A helical protein surface that mixes greasy and charged side chains asks two things of a binder: to cover the hydrocarbon and to give the charges partners. The target here, the bacterial cell division protein ZapA, offered such a surface to a 74-residue minibinder. All structures and binding outcomes described here came from computation, not from measurement.

Target sequence: MSNTSLGAELQQLSYSLEILIIKEPDIDRKEQLREKLQKVLNIIRELVDANVLAATQEYTKARESVEQVNAKILVAIQDLAKVAETINNVSKALDILEKLLKAAKP

Starting binder sequence: SLDEAINIAKDFVKQLEKFDTNFAKLLANHLKKIVKLAEDNRDYFKTPTGAEDLSEVIRRSRARVKAASEEFPF

Predicted structure:
Amino acid sequence: MSNTSLGAELQQLSYSLEILIIKEPDIDRKEQLREKLQKVLNIIRELVDANVLAATQEYTKARESVEQVNAKILVAIQDLAKVAETINNVSKALDILEKLLKAAKP
Amino acid sequence: SLDEAINIAKDFVKQLEKFDTNFAKLLANHLKKIVKLAEDNRDYFKTPTGAEDLSEVIRRSRARVKAASEEFPF
């Protein structure tokens, strides 16, 4: 099993969120998912601009956190009762990504 | 129409797959994901609400491709 990059995991997360947004019938949860997706896209841009280094512990933690969210989103796509939990998991991953971003910027 | 746009996109993917550059592979992969999403939700995307959602998916996908093409990575 090869390691995927953080960038690849984030791109996958963003597409998985697109799927979940379309499937979610509740307007409030749908909008919460859109807000999280926008934050994911914003953080991807910021990480690209910051030229983040893969050799750090912060990078590894962020990649692993996003990998775990990607696995859980697959469950939520099949069971929309898990959407609220998924929103929380995305928020936790975003917190870790913000720490990575702060470590990369002076 | 949506069905015509899907067929055009599928043909474009086949054309992109003839190229061996990283950008062509990247664009083909992203376009395949959009095509699959459109095919799996065809009836929804034909409604006015669904069409707006698809327009936003496409707009966000352009940003994804741009980000991936500029900083090879992290």

In the starting model, the binder's Leu37, Asn41, Tyr44 and Phe45 gathered around the target's Ile22. Binder Arg60 and Arg64 formed salt bridges with target Glu18, and binder Asp53 formed one with target Arg34. The binder's terminal Phe74 lay against target Leu6, Gly7, Leu47, Val48 and Tyr59. This design was the first lead, and each mutant was made from the current lead and compared with it.

The F45H mutant was predicted to bind far more weakly. Phe45, in the binder's third helix, had rested on target Ile22, and with histidine there no reliable complex was found. A smaller, polar ring is probably a poor cover for an aliphatic side chain.

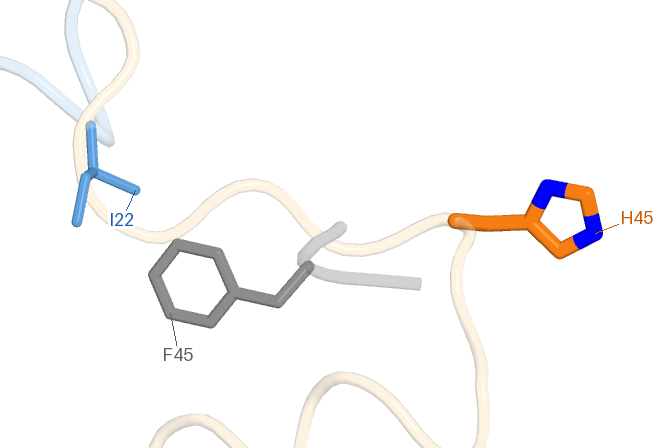
F45H overlaid on the lead's pose near target Ile22, with the old side chain gray, the new one orange and target residues blue. The close-ups each come from a single predicted structure, whose polar contacts are dashed; only those that persist from model to model count as bonds in the text.

N41W also gave a much lower predicted affinity. The binder's loop residue Asn41 had touched target Ile22, whereas tryptophan met target Ile19, Leu74 and Ile77 in a different docking arrangement. The large ring may have favored another greasy patch at the expense of the original fit.

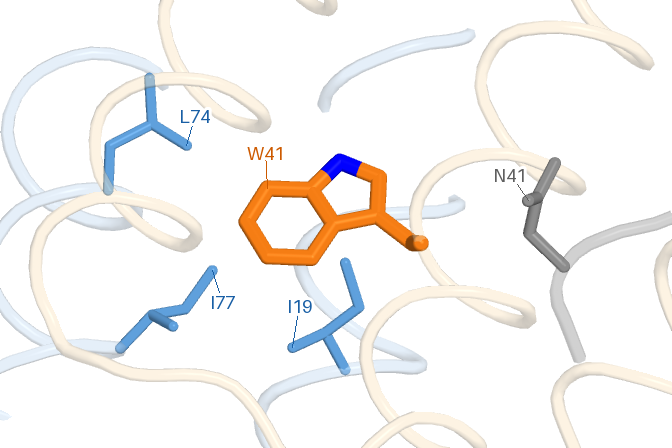
N41W with target Ile19, Leu74 and Ile77, the old binder overlaid on the new pose.

A68V was expected to reduce affinity. Both alanine and valine at this fourth-helix position only grazed target Gln11, but binder Arg64 lost its hydrogen bonds involving the backbone at target Gln11 and Ser14. The branched side chain may have nudged the helix while adding no useful contact.

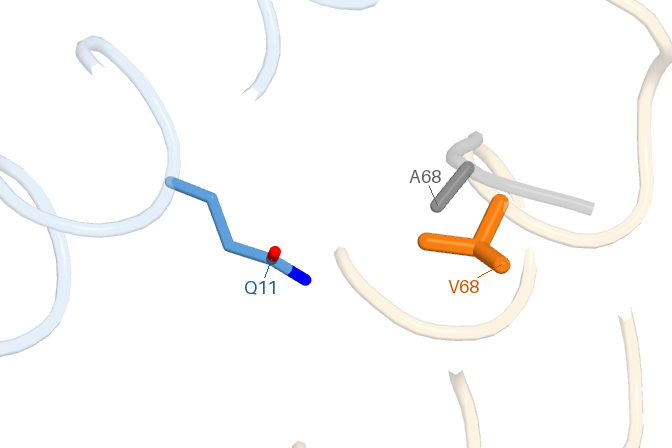
A68V beside target Gln11.

R60E+R64K was expected to be a far weaker binder. Both binder arginines had paired with target Glu18, and Arg64 had also hydrogen-bonded to target Gln11 and Ser14. The mutant had no dependable pose. Glutamate could repel Glu18, and lysine offers fewer hydrogen-bonding groups than arginine, but the pair of swaps left their shares unresolved.

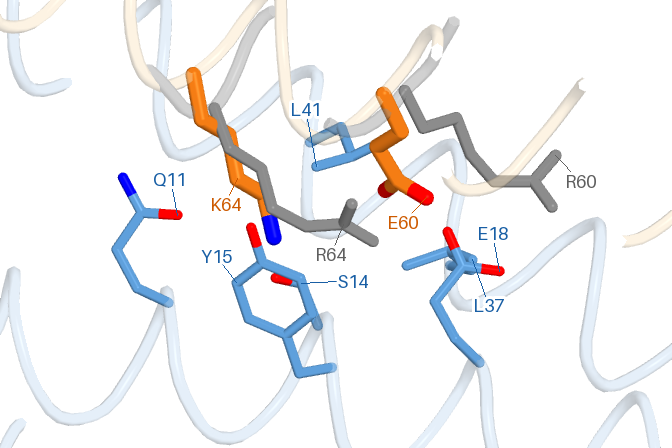
R60E+R64K overlaid on the lead's pose, with target Gln11, Ser14, Tyr15, Glu18, Leu37 and Leu41.

For N41I+Y44G, predicted affinity fell sharply. Binder Asn41 and Tyr44 had both leaned on target Ile22, and the mutant could not be docked with confidence. Glycine removes a whole ring and tends to loosen helices, although the isoleucine may have contributed too.

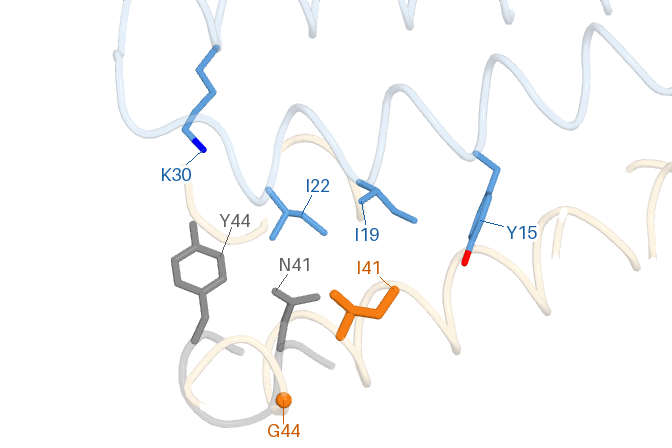
N41I+Y44G near target Tyr15, Ile19, Ile22 and Lys30.

V57Y was predicted to bind much more weakly. Val57, on the binder's fourth helix, had sat against target Glu18, and tyrosine left no credible binding mode. The space there was probably too tight for an aromatic ring.

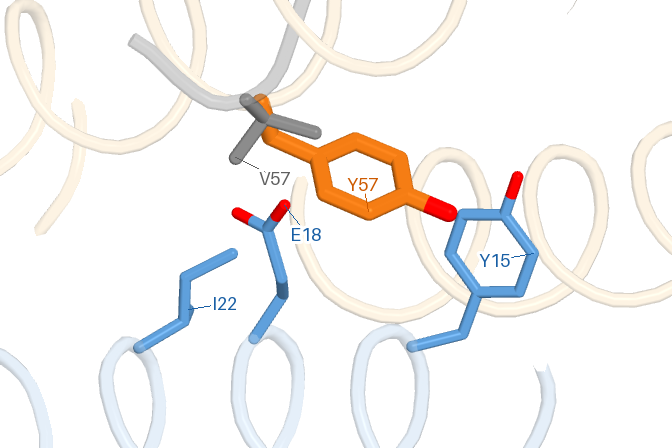
V57Y with target Tyr15, Glu18 and Ile22.

N22E+R60S was predicted to bind more tightly, and it became the current lead. Binder position 22, in the second helix, made no lasting target contact as either residue. Ser60 kept a hydrogen bond to target Glu18 but gave up arginine's salt bridge and its packing on target Leu37 and Leu41.

Contacts also shifted elsewhere. Binder Phe23 reached target Gln11, Leu27 met Tyr15, and His30 hydrogen-bonded to Glu18, while binder Lys33 left Tyr15, and binder Leu37 and Tyr44 left Ile22. This reseating may explain the gain, but neither swap could be credited alone.

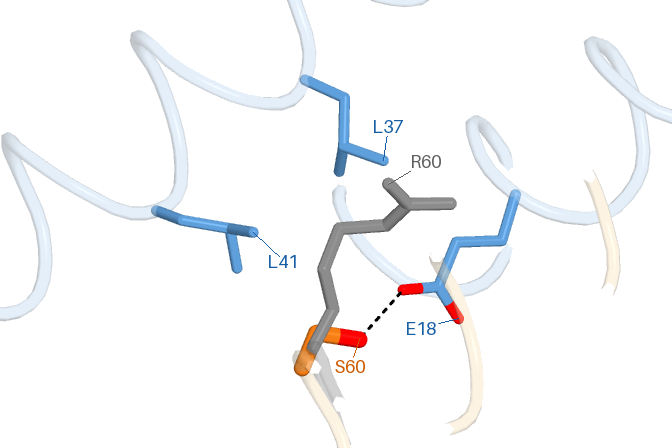
R60S with target Glu18, Leu37 and Leu41.

E52N+D53S was expected to reduce affinity severely. In the lead, both of these fourth-helix acids had formed salt bridges with target Arg34, and Asp53 had also engaged target Lys30 and Ile22. No convincing complex remained, plausibly because the two swaps together left this basic patch without a countercharge.

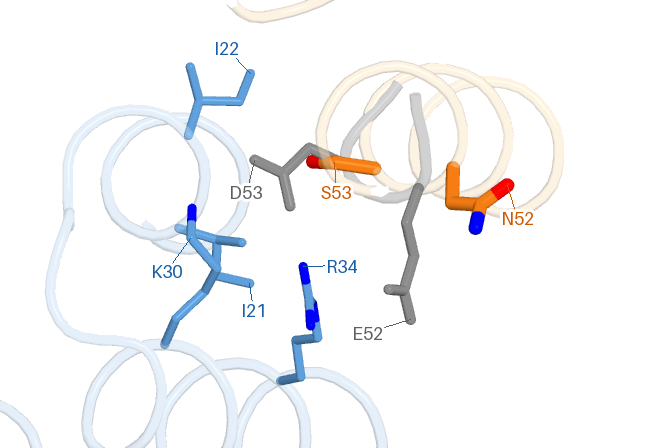
E52N+D53S overlaid on the lead's pose, with target Ile21, Ile22, Lys30 and Arg34.

F23R had a far lower predicted affinity. The binder's Phe23 had lain against target Gln11, and the arginine mutant found no trustworthy pose. A flexible, charged chain presumably could not replace the flat nonpolar surface, whether against the target or within the binder.

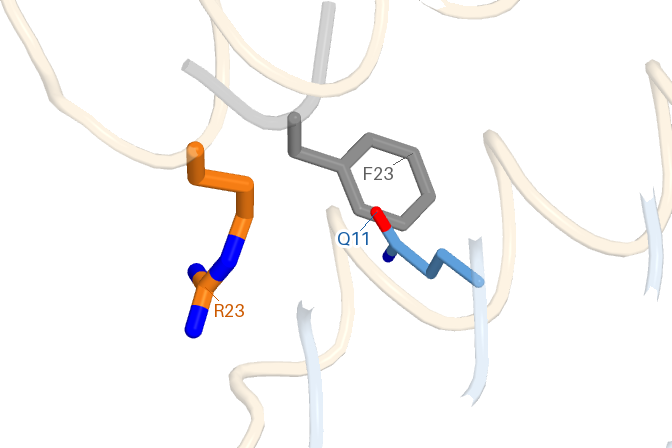
F23R beside target Gln11.

D53E was expected to be a much weaker binder. Glutamate kept both salt bridges, to target Lys30 and Arg34, but lost aspartate's packing on Ile22, and binder Thr49 came off Lys30. Charge alone was evidently insufficient, and the extra methylene may have disturbed the spacing.

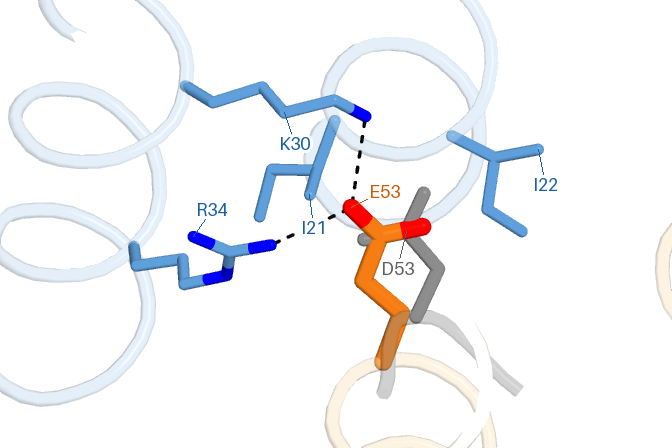
D53E with target Ile21, Ile22, Lys30 and Arg34.

F72L was predicted to bind far more weakly. Leucine in the binder's tail still touched target Gly7, as phenylalanine had. Binder His30 lost its hydrogen bond to target Glu18, while binder Phe23, Leu31 and Lys33 gained contacts with target Ala8, Tyr15 and Ile19, respectively. These changes did not readily explain so large a loss.

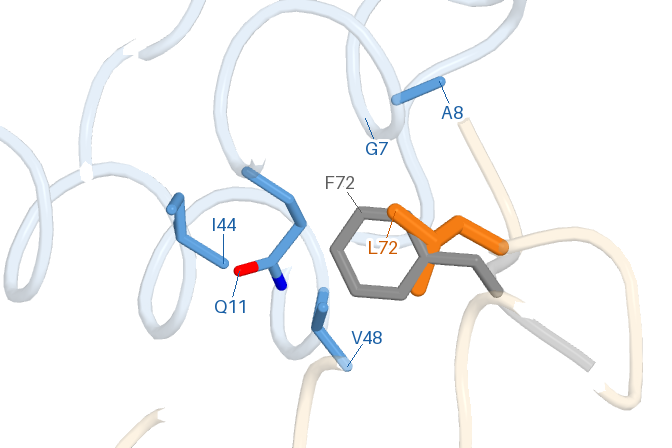
F72L among target Gly7, Ala8, Gln11, Ile44 and Val48.

With F45N+V57L, predicted affinity was again much lower. The binder's Phe45 had covered target Ile22 and its Val57 had abutted Glu18, but the mutant gave no reliable pose. A polar residue at 45 and extra bulk at 57 echoed the earlier single swaps, and either could have been responsible.

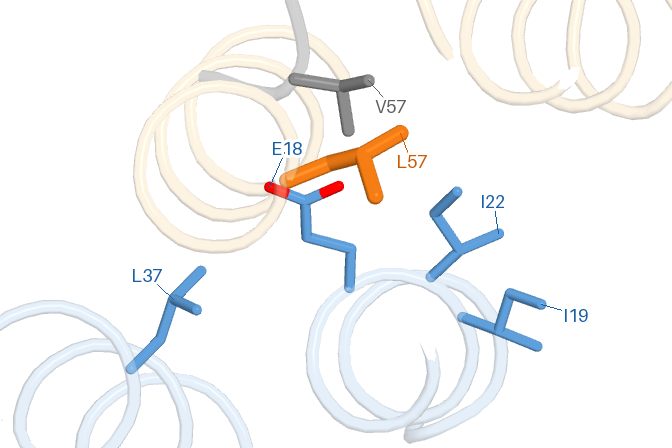
V57L overlaid on the lead's pose, with target Glu18, Ile19, Ile22 and Leu37.

S60R+F74S was expected to cut affinity heavily. Binder Arg60 recovered its salt bridge to target Glu18 and its packing on Leu37 and Leu41. Ser74, however, held no steady contact, where phenylalanine had nestled among target Leu6, Gly7, Leu10, Leu47 and Val48 and made backbone hydrogen bonds with Gly7 and Tyr59. Vacating that nonpolar pocket seemed the likelier cause, although the swaps came together.

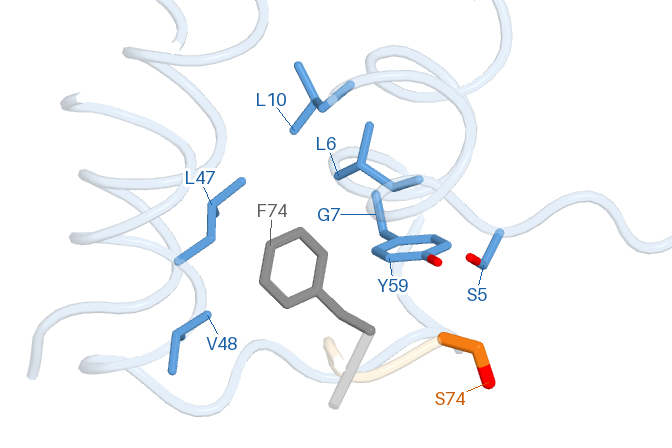
F74S with target Ser5, Leu6, Gly7, Leu10, Leu47, Val48 and Tyr59.

L27M left predicted affinity essentially unchanged, and the swap was not kept. Methionine in the binder's second helix lay on target Tyr15 just as leucine had, and binder Phe23 and Leu26 picked up contacts with target Gln11. Either medium-sized nonpolar side chain appeared to serve.

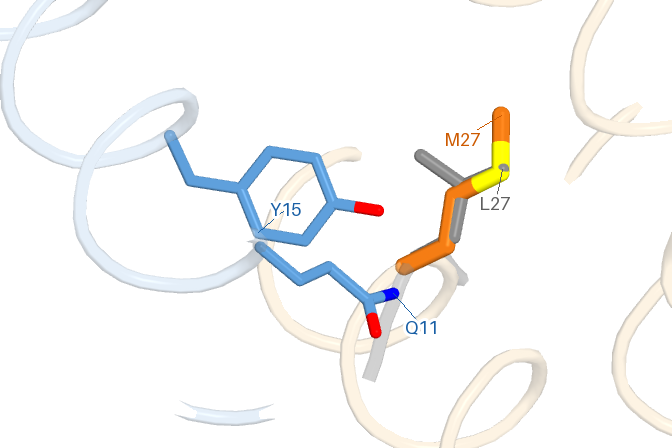
L27M with target Gln11 and Tyr15.

E52Y was expected to enhance affinity, and this mutant took over as the current lead. Binder Glu52 had paired with target Arg34 but had also sat close to the like charge of target Glu31. Tyrosine packed against Arg34 instead. Relief of that repulsion, plus a ring beside the arginine, probably outweighed losing the salt bridge and a distant backbone hydrogen bond between binder Phe74 and target Tyr59.

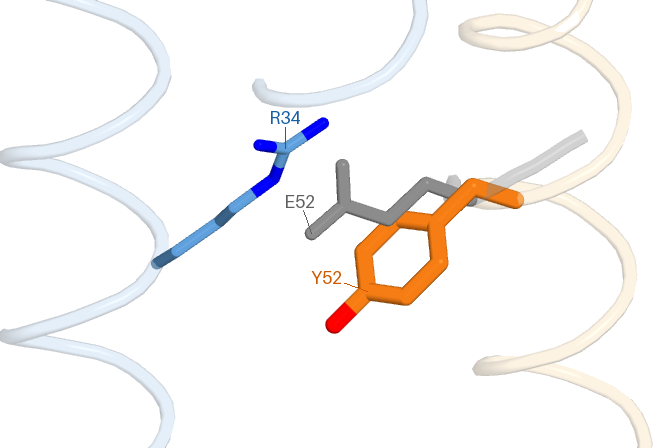
E52Y beside target Arg34.

L37N+F74S was predicted to be a far weaker binder. The binder's Leu37 had only brushed target Ile19, whereas its Phe74 had filled the nonpolar pocket and hydrogen-bonded to target Ser5 and Gly7. The mutant lacked a dependable pose. Suspicion again fell on losing the ring, though asparagine might also have unsettled the binder's second helix.

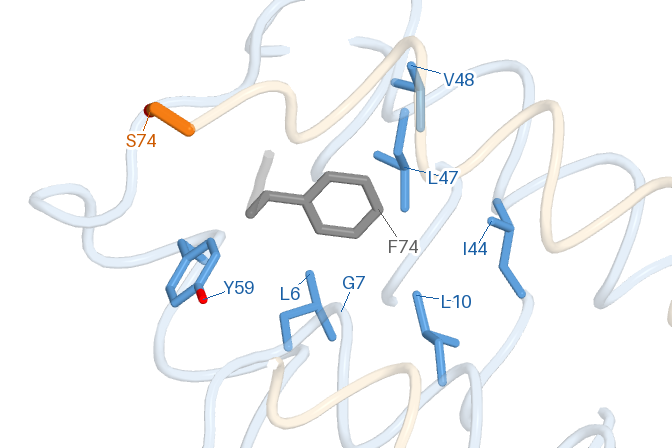
F74S overlaid on the lead's pose, with target Leu6, Gly7, Leu10, Ile44, Leu47, Val48 and Tyr59.

D53W+S60T lowered predicted affinity greatly. Binder Asp53 had bridged target Lys30 and Arg34, and Ser60 had hydrogen-bonded to target Glu18, but no convincing complex survived the swaps. Tryptophan is uncharged and bulky at a position where even glutamate had fared badly, although threonine's part was not isolated.

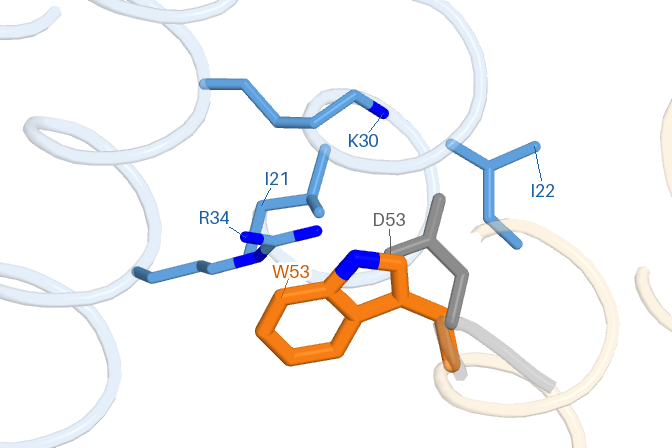
D53W overlaid on the lead's pose, with target Ile21, Ile22, Lys30 and Arg34.

S60R was predicted to bind more tightly and became the current lead. Arginine replaced serine's hydrogen bond to target Glu18 with a salt bridge and packing, and binder Lys33 gained contact with target Ile19. In this background, a long positive side chain apparently suited the acid better. The result cautioned against crediting serine for the gain from N22E+R60S, and it strengthened the case against F74S in S60R+F74S.

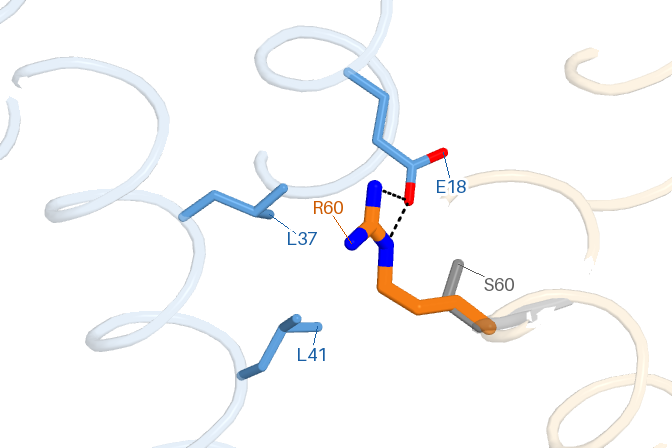
S60R with target Glu18, Leu37 and Leu41.

That mutant was the best design overall. With Arg60 restored, it differed from the start only by N22E+E52Y, yet it was expected to be a far stronger binder, with a confidently modelled interface.

Final binder sequence: SLDEAINIAKDFVKQLEKFDTEFAKLLANHLKKIVKLAEDNRDYFKTPTGAYDLSEVIRRSRARVKAASEEFPF

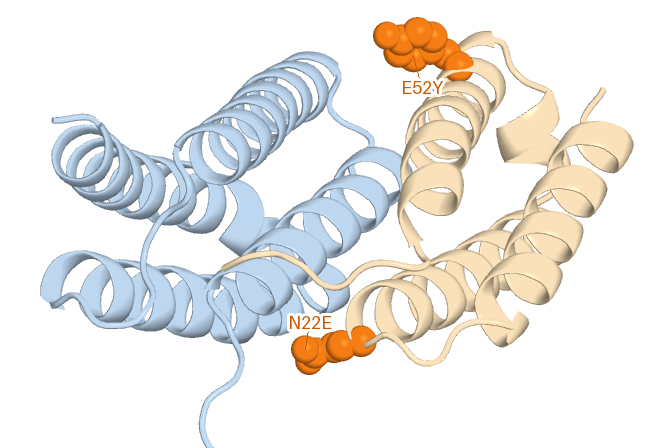
The final complex, with the target pale blue, the binder pale orange and side chains that differ from the start as orange spheres.

For this target, the predictions favor nonpolar anchors on either side of a polar center. At one end, the binder's Phe72 and Phe74 cover the patch around target Gly7, Leu10, Ile44, Leu47 and Val48. At the other, binder Phe45 covers target Ile22. Between them, binder Phe23 lies on target Gln11, and leucine or methionine at binder position 27 suits target Tyr15. Target Glu18 is well served by the binder's Arg60, Arg64 and His30, with a compact valine at 57. Target Lys30 and Arg34 favor a short acid at binder position 53 and, next to it, tyrosine at 52 over an acid that approaches target Glu31.

The predictions disfavor shrinking the phenylalanines or making them polar, lengthening Asp53, and adding bulk at binder positions 41, 57 or 68. Even a swap that preserves a charge or a greasy contact can cost predicted affinity here, so shape deserves as much attention as chemical class.